The target was a DUF4240 domain-containing protein from the Bacillus cereus group.

Target sequence: MKEREFWELVNQSVTKDEKPQKWLIKHKLYLTNQHKWLINQLAEKKIIEIIAFHEICTKIHSKLLTDGEEIRMVLQTRVDFCSSDGYWDFCAWLVSRGEEVVKSVLEDSKYLIQLLPERTEYPPFYEDFMYIAQHAYKKKRENVLDDMDTSVDENKFVLLMTDDFHQAMKKVNQA

Starting minibinder sequence: MTRSERLAELKAIGAGMNIEQLREFGLEIAREHYPPSGPRFQRKKARLEAALAEGNFEEFFDVLERVIAFSQ

Predicted structure:
């Protein structure tokens, strides 16, 4: 998967909800159509494509952190509180809004005033956007568990799938 | 409850705790809101531990306040 394909998926995912996603509650993000649709689309792809999505997402998010001094400064005029941890989750929300939003904010941080026209206590958060590839990988591998004999510990399975994903990323990056 | 009230409560509970006690206090709160096997918990654990290692108690309590405020 290339960055163009990444943005095509993310841009399409934004259209899956009828209402703008200003203030997603991160522990209920599994209720959004965008979130569910992205996981389902990625789970149908090869593991290498799921890993590429994760790496591209992380790269774009890291750019917003590293080059985001003006972005954070403008954000602080729109919200009462923005800790470094909160800014991380806000940047995840920015990536989830699509290519035009991210590029516009990177080009001119004042674009945030259009995105956030009202002053609020906290910025919008979407931390779980950063975990979509891991969840898609887990969903793809769950078909193996459905065919297995009983008594698999769900917590043990989640740990195995997380470890498998990191090992798969390491293997792909070393090839 | 306001951000200031949550911070004041967290700081009052943490008063007199050493670094190891603060670490366990923070991880207990994170565990109450996030599955320990999941990436949310792992990331919050890493940020809480990094804040304590740097002696940045303001960041430590800000992370905890956000865990409580955002998860509800």
């Amino acid at each position: 998967m290339k960055e163009r394909e990444f943005w095509e998926l993310v841009n399409q995912s934004v259209t899956k909800d009828e209402k703008p996603q200003k203030w997603l509650i991160k522990h209920k993000l599994y209720l959004t159509n965008q979130h569910k649709w992205l996981i389902n689309q990625l789970a149908e792809k090869k593991i290498i494509e799921i890993i590429a999505f994760h790496e591209i997402c992380t790269k774009i998010h890291s750019k917003l952190l590293t080059d985001g001094e003006e972005i954070r400064m403008v954000l602080q005029t729109r919200v009462d509180f923005c800790s470094s941890d909160g800014y991380w989750d806000f940047c995840a929300w920015l990536v989830s809004r699509g290519e035009e939003v991210v590029k516009s904010v990177l080009e001119d941080s004042k674009y945030l005033i259009q995105l956030l026209p009202e002053r609020t206590e906290y910025p919008p958060f979407y931390e779980d956007f950063m975990y979509i590839a891991q969840h898609a990988y887990k969903k793809k591998r769950e078909n193996v568990l459905d065919d297995m004999d009983t008594s698999v510990d769900e917590n043990k399975f989640v740990l195995l799938m997380t470890d498998d994903f990191h090992q798969a990323m390491k293997k792909v990056n070393q090839a | 409850m306001t951000r200031s009230e949550r911070l004041a409560e967290l700081k009052a509970i943490g008063a007199g705790m050493n670094i190891e006690q603060l670490r366990e206090f923070g991880l207990e709160i994170a565990r109450e809101h996030y599955p320990p096997s999941g990436p949310r918990f792992q990331r919050k654990k890493a940020r809480l531990e990094a804040a304590l290692a740097e002696g940045n108690f303001e960041e430590f309590f800000d992370v905890l306040e956000r865990v409580i405020a955002f998860s509800q």

All structures and outcomes described here were computed predictions, and none was measured in a laboratory.

## Mutant 1: R3F/R47L

R3F/R47L replaced two binder arginines. Arg3, in helix 1, lay against the target's Phe81, while Arg47, in helix 3, hydrogen-bonded to target Ser84 and formed a salt bridge with Asp85. In the model, the pair appeared to leave the binder worse at binding, and the starting design remained the current lead. No reliable bound arrangement emerged. Losing the polar contacts of Arg47 may have mattered, but neither change was tested alone.

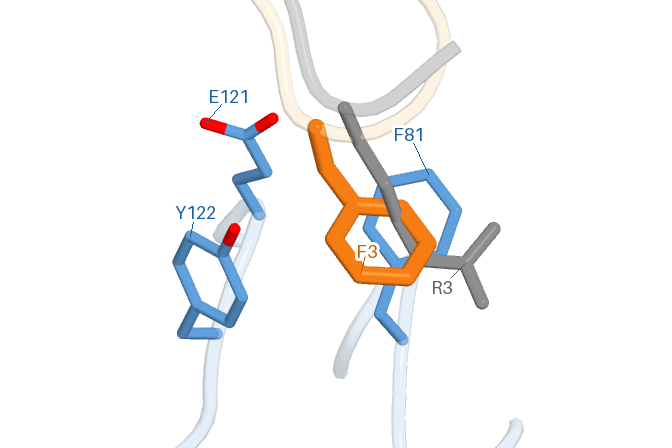
R3F near target Phe81, Glu121 and Tyr122, with the old side chain gray, the new one orange and target residues blue. Each close-up shows one of several predicted models, with close polar atoms joined by dashes; the text goes by what most predictions agree on, which may be fewer bonds.

## Mutant 2: S37G

S37G removed the side chain of a binder loop serine that rested on target Leu159. The binder ended up with about the same predicted affinity, and the change was not kept. Gly37 only grazed target Leu159 and Thr162, which suggested that the serine's contact had contributed little.

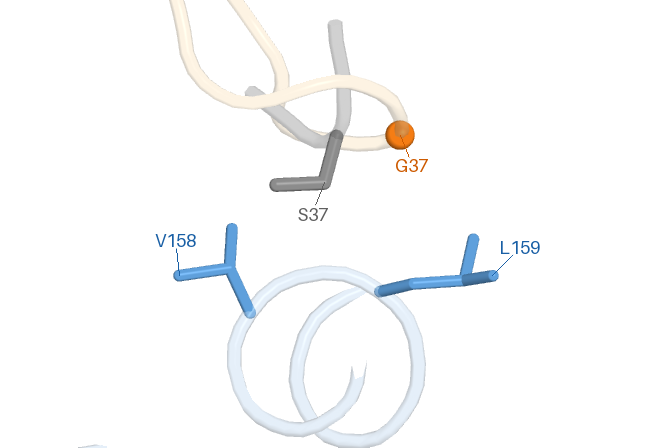
S37G beside target Val158 and Leu159.

## Mutant 3: R40H/E59D

R40H/E59D shortened two binder side chains. Arg40, in helix 3, touched target His27 and paired with Asp128, while Glu59, in helix 4, hydrogen-bonded to target Ser84. Following these changes, the binder was expected to hold the target less tightly than the current lead, and they were set aside. The mutant could not be placed with confidence, so no contacts explained the loss.

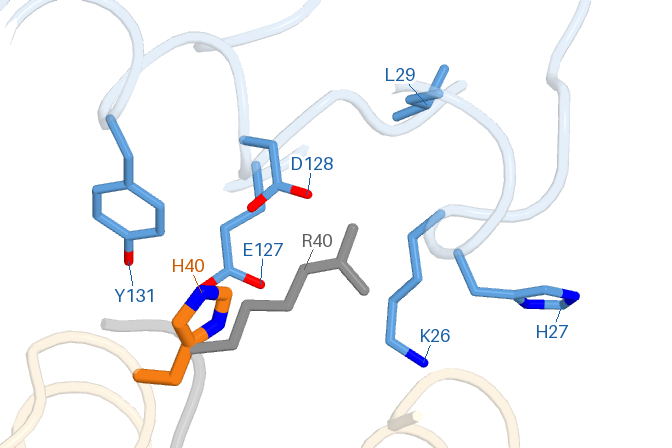
R40H among target residues including His27, Asp128 and Tyr131.

## Mutant 4: F70R

F70R put a charge in binder helix 4, where Phe70 had lain against target Ile25 and Phe125 and made a backbone hydrogen bond to His27. When it was introduced, the modelled complex was about as tight as before, and the current lead stood. Arg70 formed a salt bridge with target Asp128, which may have offset the loss of the earlier contacts.

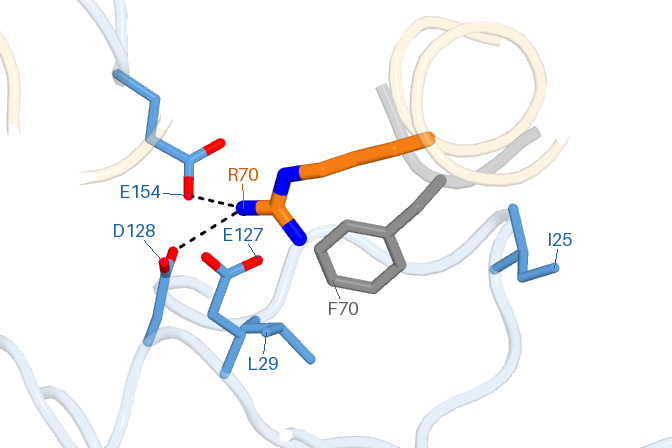
F70R with target residues including Ile25 and Asp128, the old binder superimposed on the new pose.

## Mutant 5: Q72R

Q72R altered the binder's C-terminal glutamine, which had no steady partner on the target. The change did not appreciably move predicted binding and was not retained. Arg72 merely brushed target His27 and Lys28, so this position seemed to lie at the margin of the interface.

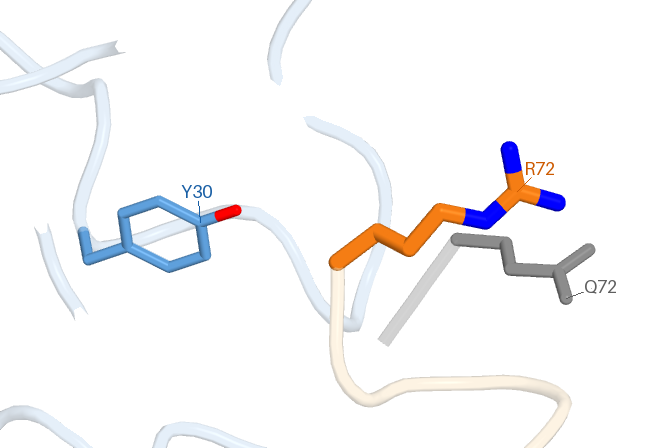
Q72R and target Tyr30, with the old binder superimposed on the new pose.

## Mutant 6: R47Y/E59H

R47Y/E59H placed rings at two binder positions that hydrogen-bonded to target Ser84, with Arg47 also pairing with target Asp85. In the model, this appeared to make a poorer binder, and the current lead was unchanged. The prediction settled on no dependable complex. The rings may have fitted badly around Ser84, or the lost charges may have mattered.

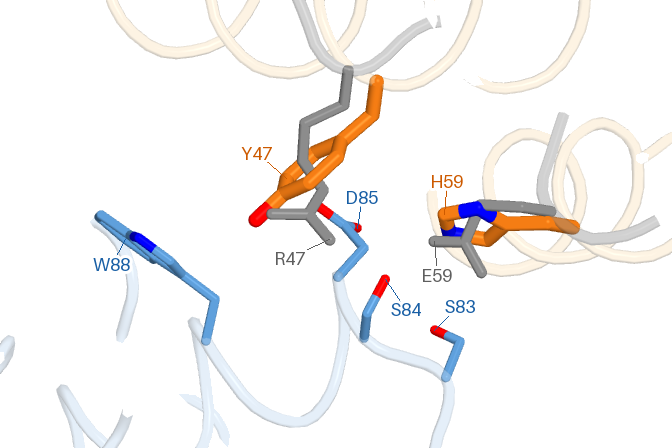
R47Y/E59H near target Ser83, Ser84, Asp85 and Trp88.

## Mutant 7: K44L/F70Y

K44L/F70Y removed the binder's helix 3 lysine that formed salt bridges with target Asp85, Asp89 and Glu127, and added a hydroxyl to the ring lying on target Ile25 and Phe125. The binder ended up with weaker predicted binding, so both changes were dropped. Its position on the target was uncertain. Leucine facing clustered carboxylates was a plausible cause, although the tyrosine could not be cleared of a share.

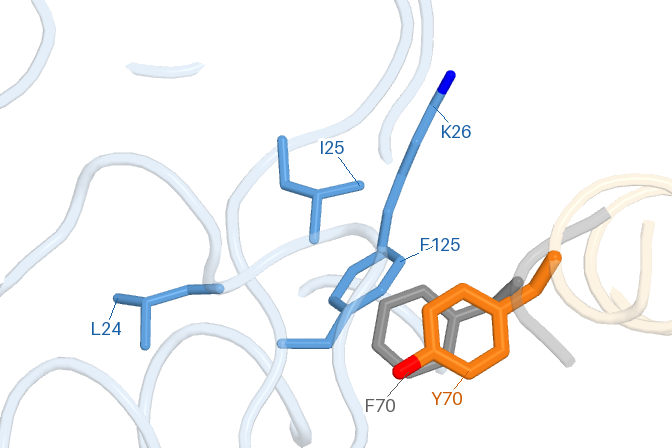
F70Y beside target Leu24, Ile25, Lys26 and Phe125.

## Mutant 8: S37F/D62Q

S37F/D62Q enlarged the binder loop residue on target Leu159 and neutralized binder Asp62, in helix 4, which just reached target Ser83. Following these changes, the binder was predicted to bind less tightly, and neither was carried forward. There was no trustworthy complex to show whether added bulk or lost charge was responsible.

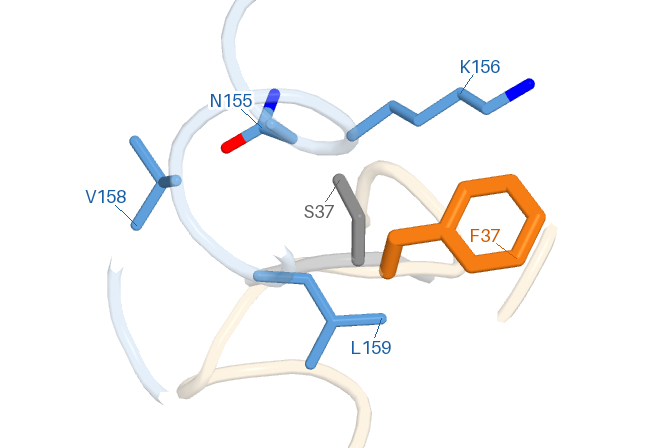
S37F near target Asn155, Lys156, Val158 and Leu159.

## Mutant 9: K44R/F70I

K44R/F70I exchanged binder Lys44, the partner of target Asp85, Asp89 and Glu127, and binder Phe70, which contacted target Ile25, His27 and Phe125. With both introduced, the computed complex was about as tight as that of the current lead, which stayed in place.

Arg44 kept the same salt bridges. Ile70 retained the backbone hydrogen bond to His27 and lay against His27 and Phe125, while binder Ala69 gained contact with target Tyr122. Preserving positive charge at one site and nonpolar character at the other probably accounted for the tolerance.

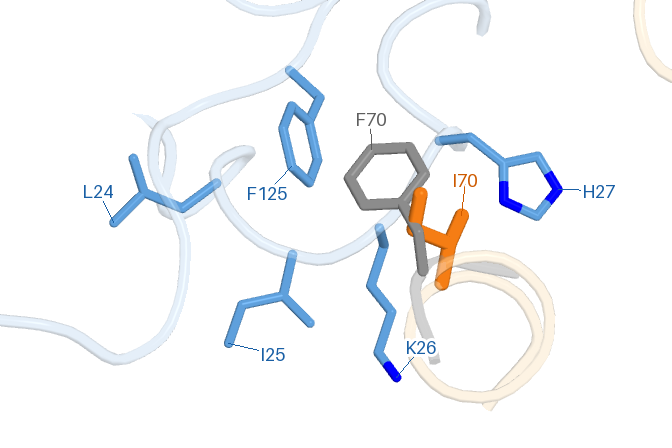
F70I among target residues including Ile25, His27 and Phe125.

## Mutant 10: R47S

R47S put a small hydroxyl side chain in place of the binder arginine that hydrogen-bonded to target Ser84 and paired with Asp85. The change greatly improved predicted binding, and this mutant became the current lead.

Ser47 touched Asp85 and hydrogen-bonded to it. Binder Glu59 settled against target Ser83 and Ser84, its hydrogen bond shifting to the Ser84 backbone, while binder Arg66 lost contact with target Gly86. Serine may have let the surfaces fit more closely while still offering Asp85 a polar partner, a combination that the leucine and tyrosine tried earlier would not readily provide.

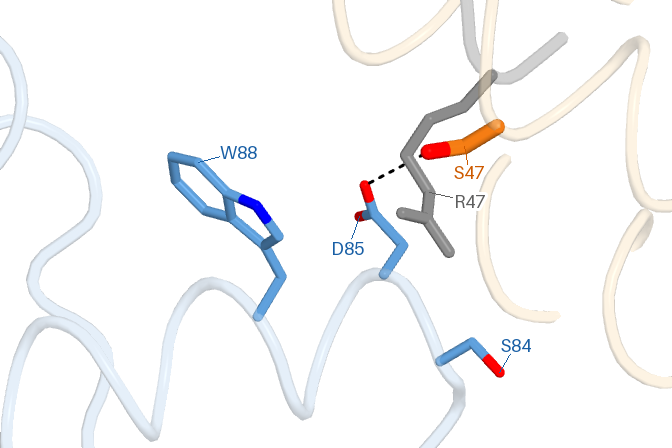
R47S beside target Ser84, Asp85 and Trp88.

## Mutant 11: R43F/E59L

R43F/E59L made two charged binder positions hydrophobic. Arg43, in helix 3, formed salt bridges with target Asp85, Asp89 and Glu127 and leaned on Trp88. Glu59 hydrogen-bonded to the backbone of target Ser84 and Asp85. In the model, the pair appeared to leave the binder far worse at binding, and it was discarded. No credible docking remained, perhaps because neither new side chain could satisfy these polar groups.

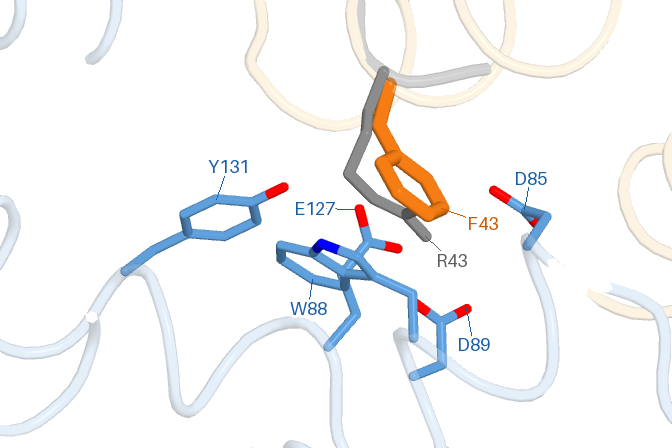
R43F with target residues including Asp85, Trp88 and Asp89, the mutant superimposed on the earlier design's pose.

## Mutant 12: K44H

K44H changed only the binder lysine that reached target Asp85, Asp89 and Glu127. The binder ended up binding far worse in the prediction, so Lys44 stayed. The complex was too uncertain for contacts to be read. Histidine is shorter and mostly uncharged at neutral pH, and together with the leucine and arginine mutants, this suggested a need for a long, positive side chain.

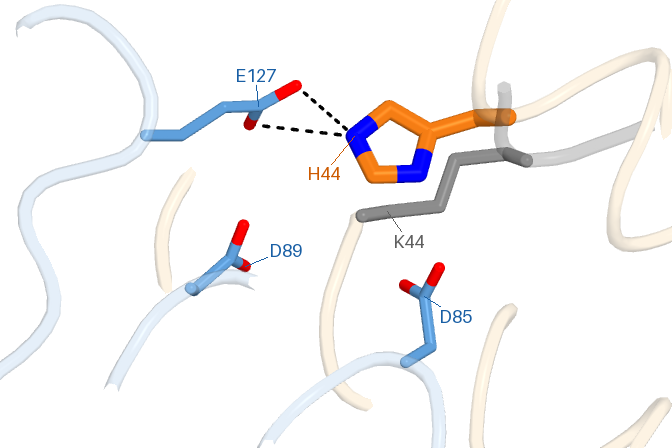
K44H with target Asp85, Asp89 and Glu127.

## Mutant 13: R43Y/F70W

R43Y/F70W replaced binder Arg43, which engaged the target's acidic cluster and Trp88, and binder Phe70, which now lay against target His27, Tyr122 and Phe125. Following these changes, the binder was expected to bind much less tightly, and the current lead was retained. No well-defined binding mode was found. Loss of the arginine's charge was a likely contributor, though the larger tryptophan might also have fitted poorly.

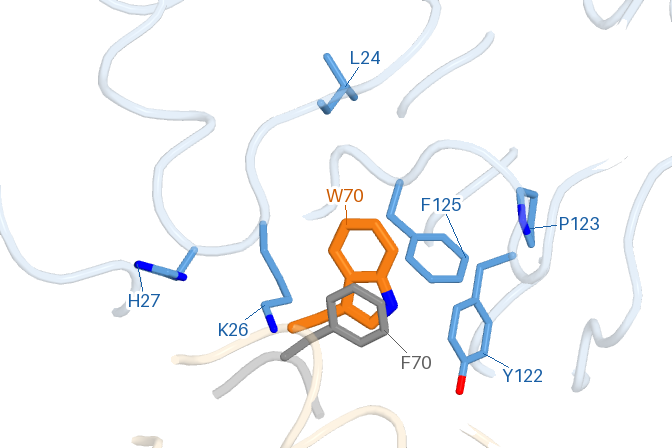
F70W among target residues including His27, Tyr122 and Phe125.

## Mutant 14: R40H/E59D

R40H/E59D was applied again, now to a binder carrying Ser47. Here Arg40 paired with target Asp128, and Glu59 lay against target Ser83 and Ser84 while bonding to the backbone of Ser84 and Asp85. When the pair was introduced, the modelled complex was far tighter, and the mutant became the current lead.

His40 hydrogen-bonded to Asp128 and rested on target Tyr131. Asp59 kept the contact with Ser83 and the bond to the Ser84 backbone. Neither change could be credited separately. The same pair had weakened predicted binding with Arg47 present, so its value depended on position 47, possibly because serine allowed shorter side chains to reach their partners.

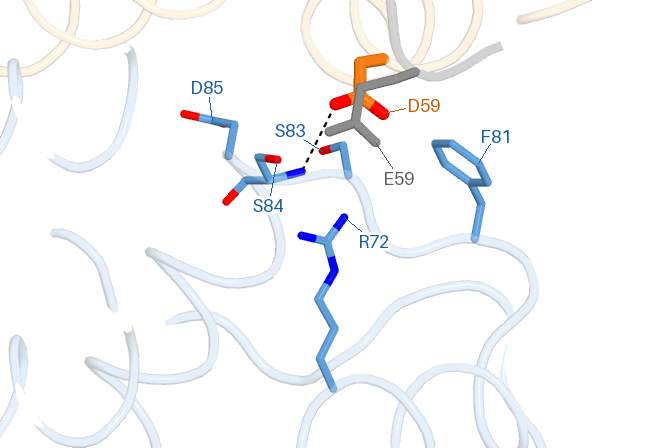
E59D near target residues including Ser83, Ser84 and Asp85.

## Mutant 15: E65N

E65N shortened and neutralized a glutamate in binder helix 4 that both lay against target Tyr122 and hydrogen-bonded to it. The change severely impaired predicted binding and was not kept.

Asn65 preserved the hydrogen bond but lost the packing. Binder Glu58 and Asp62 also lost their packing against target Phe81, and binder Arg66 its hydrogen bond to target Ser83. The glutamate may therefore have helped to seat much of helix 4.

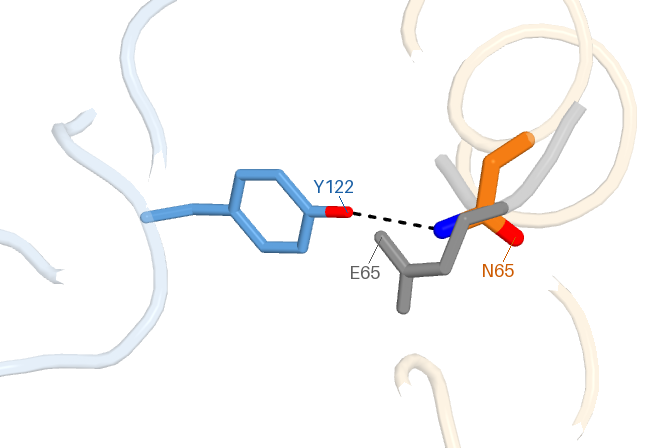
E65N beside target Tyr122.

## Mutant 16: R43N/A50S

R43N/A50S altered two residues of binder helix 3. Arg43 paired with target Asp85 and Asp89 and touched Trp88, whereas Ala50 had no lasting target contact. In the model, the changes appeared to leave a much weaker binder, and the current lead stood.

Asn43 only skimmed the acidic cluster and Trp88, and Ser50 found no steady partner. Binder Ser37 gained a hydrogen bond to the backbone of target Asn155, while binder Glu58 came off target Phe81. The lost salt bridges seemed the likeliest cause, although R43N was not isolated.

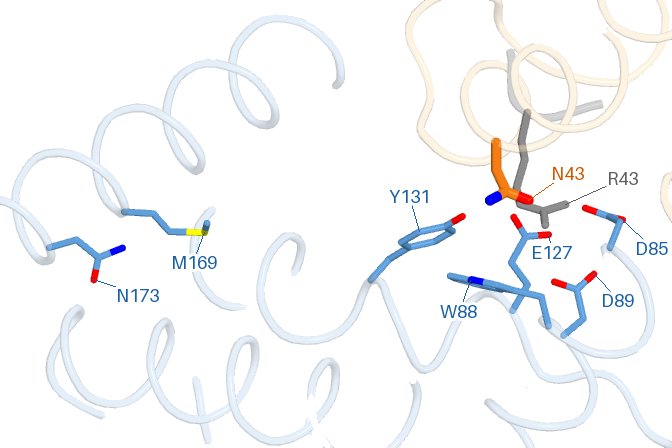
R43N among target residues including Asp85, Trp88, Asp89 and Glu127.

## Mutant 17: R43S/K44R

R43S/K44R changed both of the binder's helix 3 partners of target Asp85 and Asp89, of which Lys44 also reached target Glu127. The binder ended up with far weaker computed binding, and the pair was rejected. Its placement on the target was unresolved. Since Arg44 had been tolerated in an earlier background, the loss of Arg43 was the more probable explanation.

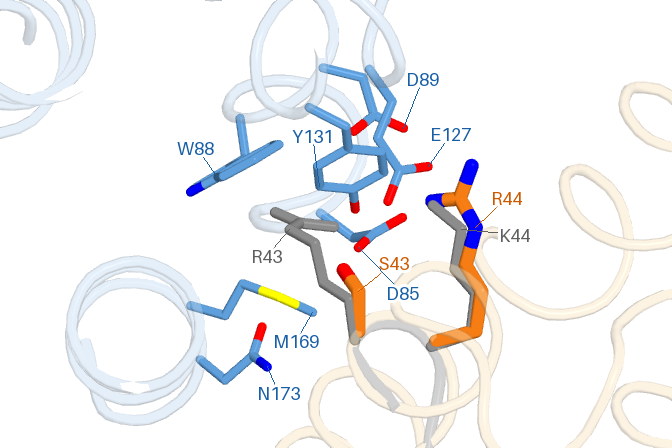
R43S/K44R with target residues including Asp85, Asp89 and Glu127, the mutant superimposed on the earlier design's pose.

## Mutant 18: D59N

D59N substituted an amide for the binder carboxylate that lay against target Ser83 and bonded to the Ser84 backbone. Following this change, the binder was predicted to bind far less tightly, so Asp59 was kept.

Asn59 made only glancing contact with those serines. Binder Glu58 lost target Phe81, and binder Arg66 lost its bond to target Ser83 and its packing against Tyr122. Because the two side chains are similar in size, the charge probably mattered, a carboxylate being the stronger acceptor for a backbone NH.

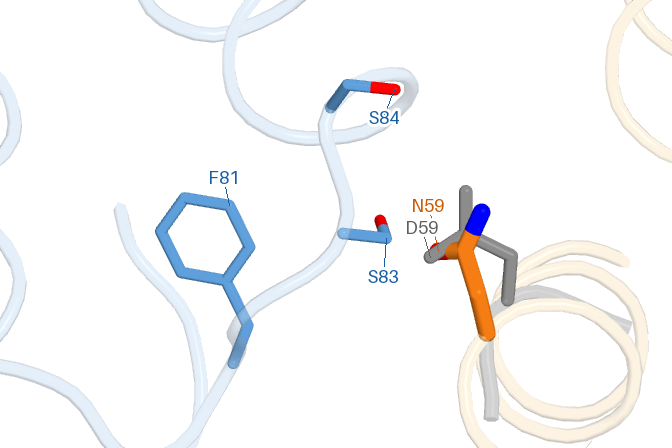
D59N near target Phe81, Ser83 and Ser84.

## The resulting design

The best design overall was mutant 14, which carried R40H/R47S/E59D. It had a confidently modelled interface and was predicted to bind far better than the starting design.

Final sequence: MTRSERLAELKAIGAGMNIEQLREFGLEIAREHYPPSGPHFQRKKASLEAALAEGNFEDFFDVLERVIAFSQ

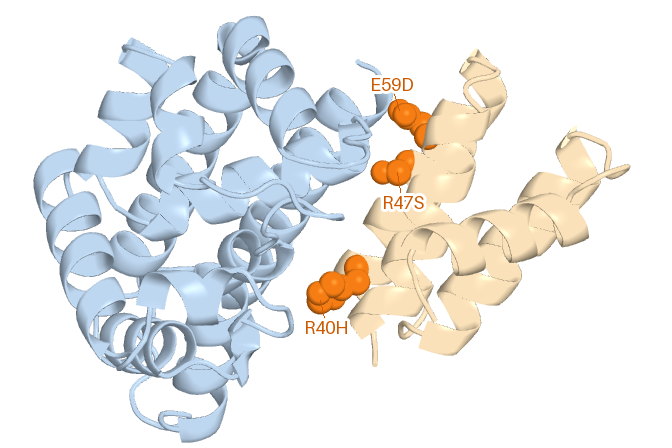
The whole final complex, with the target pale blue, the binder pale orange and the side chains changed by R40H/R47S/E59D as orange spheres.

## What the predictions favored

The predictions favored long, positive side chains facing the target's Asp85, Asp89 and Glu127, supplied by binder Arg43, Lys44 and Arg66. Beside them, position 47 did best with a small polar residue, even at the cost of a salt bridge. With that serine in place, the preferred combination was His40 against target Asp128 and Tyr131 and a short carboxylate at 59 against the target's Ser84 backbone.

Helix 4 also covered the target's aromatic residues, with binder Glu58 and Asp62 on Phe81, Glu65 on Tyr122, and Phe70 on Tyr122 and Phe125. Position 65 favored glutamate, which packed as well as hydrogen-bonded, over asparagine. Positions 37, 70 and 72 accepted some substitutions without predicted gain.

The predictions argued against removing positive charge at 43 or 44, neutralizing 59, or placing asparagine at 65. Large uncharged residues at 47 also looked unpromising, though they, like all changes at 43, were tried only in pairs.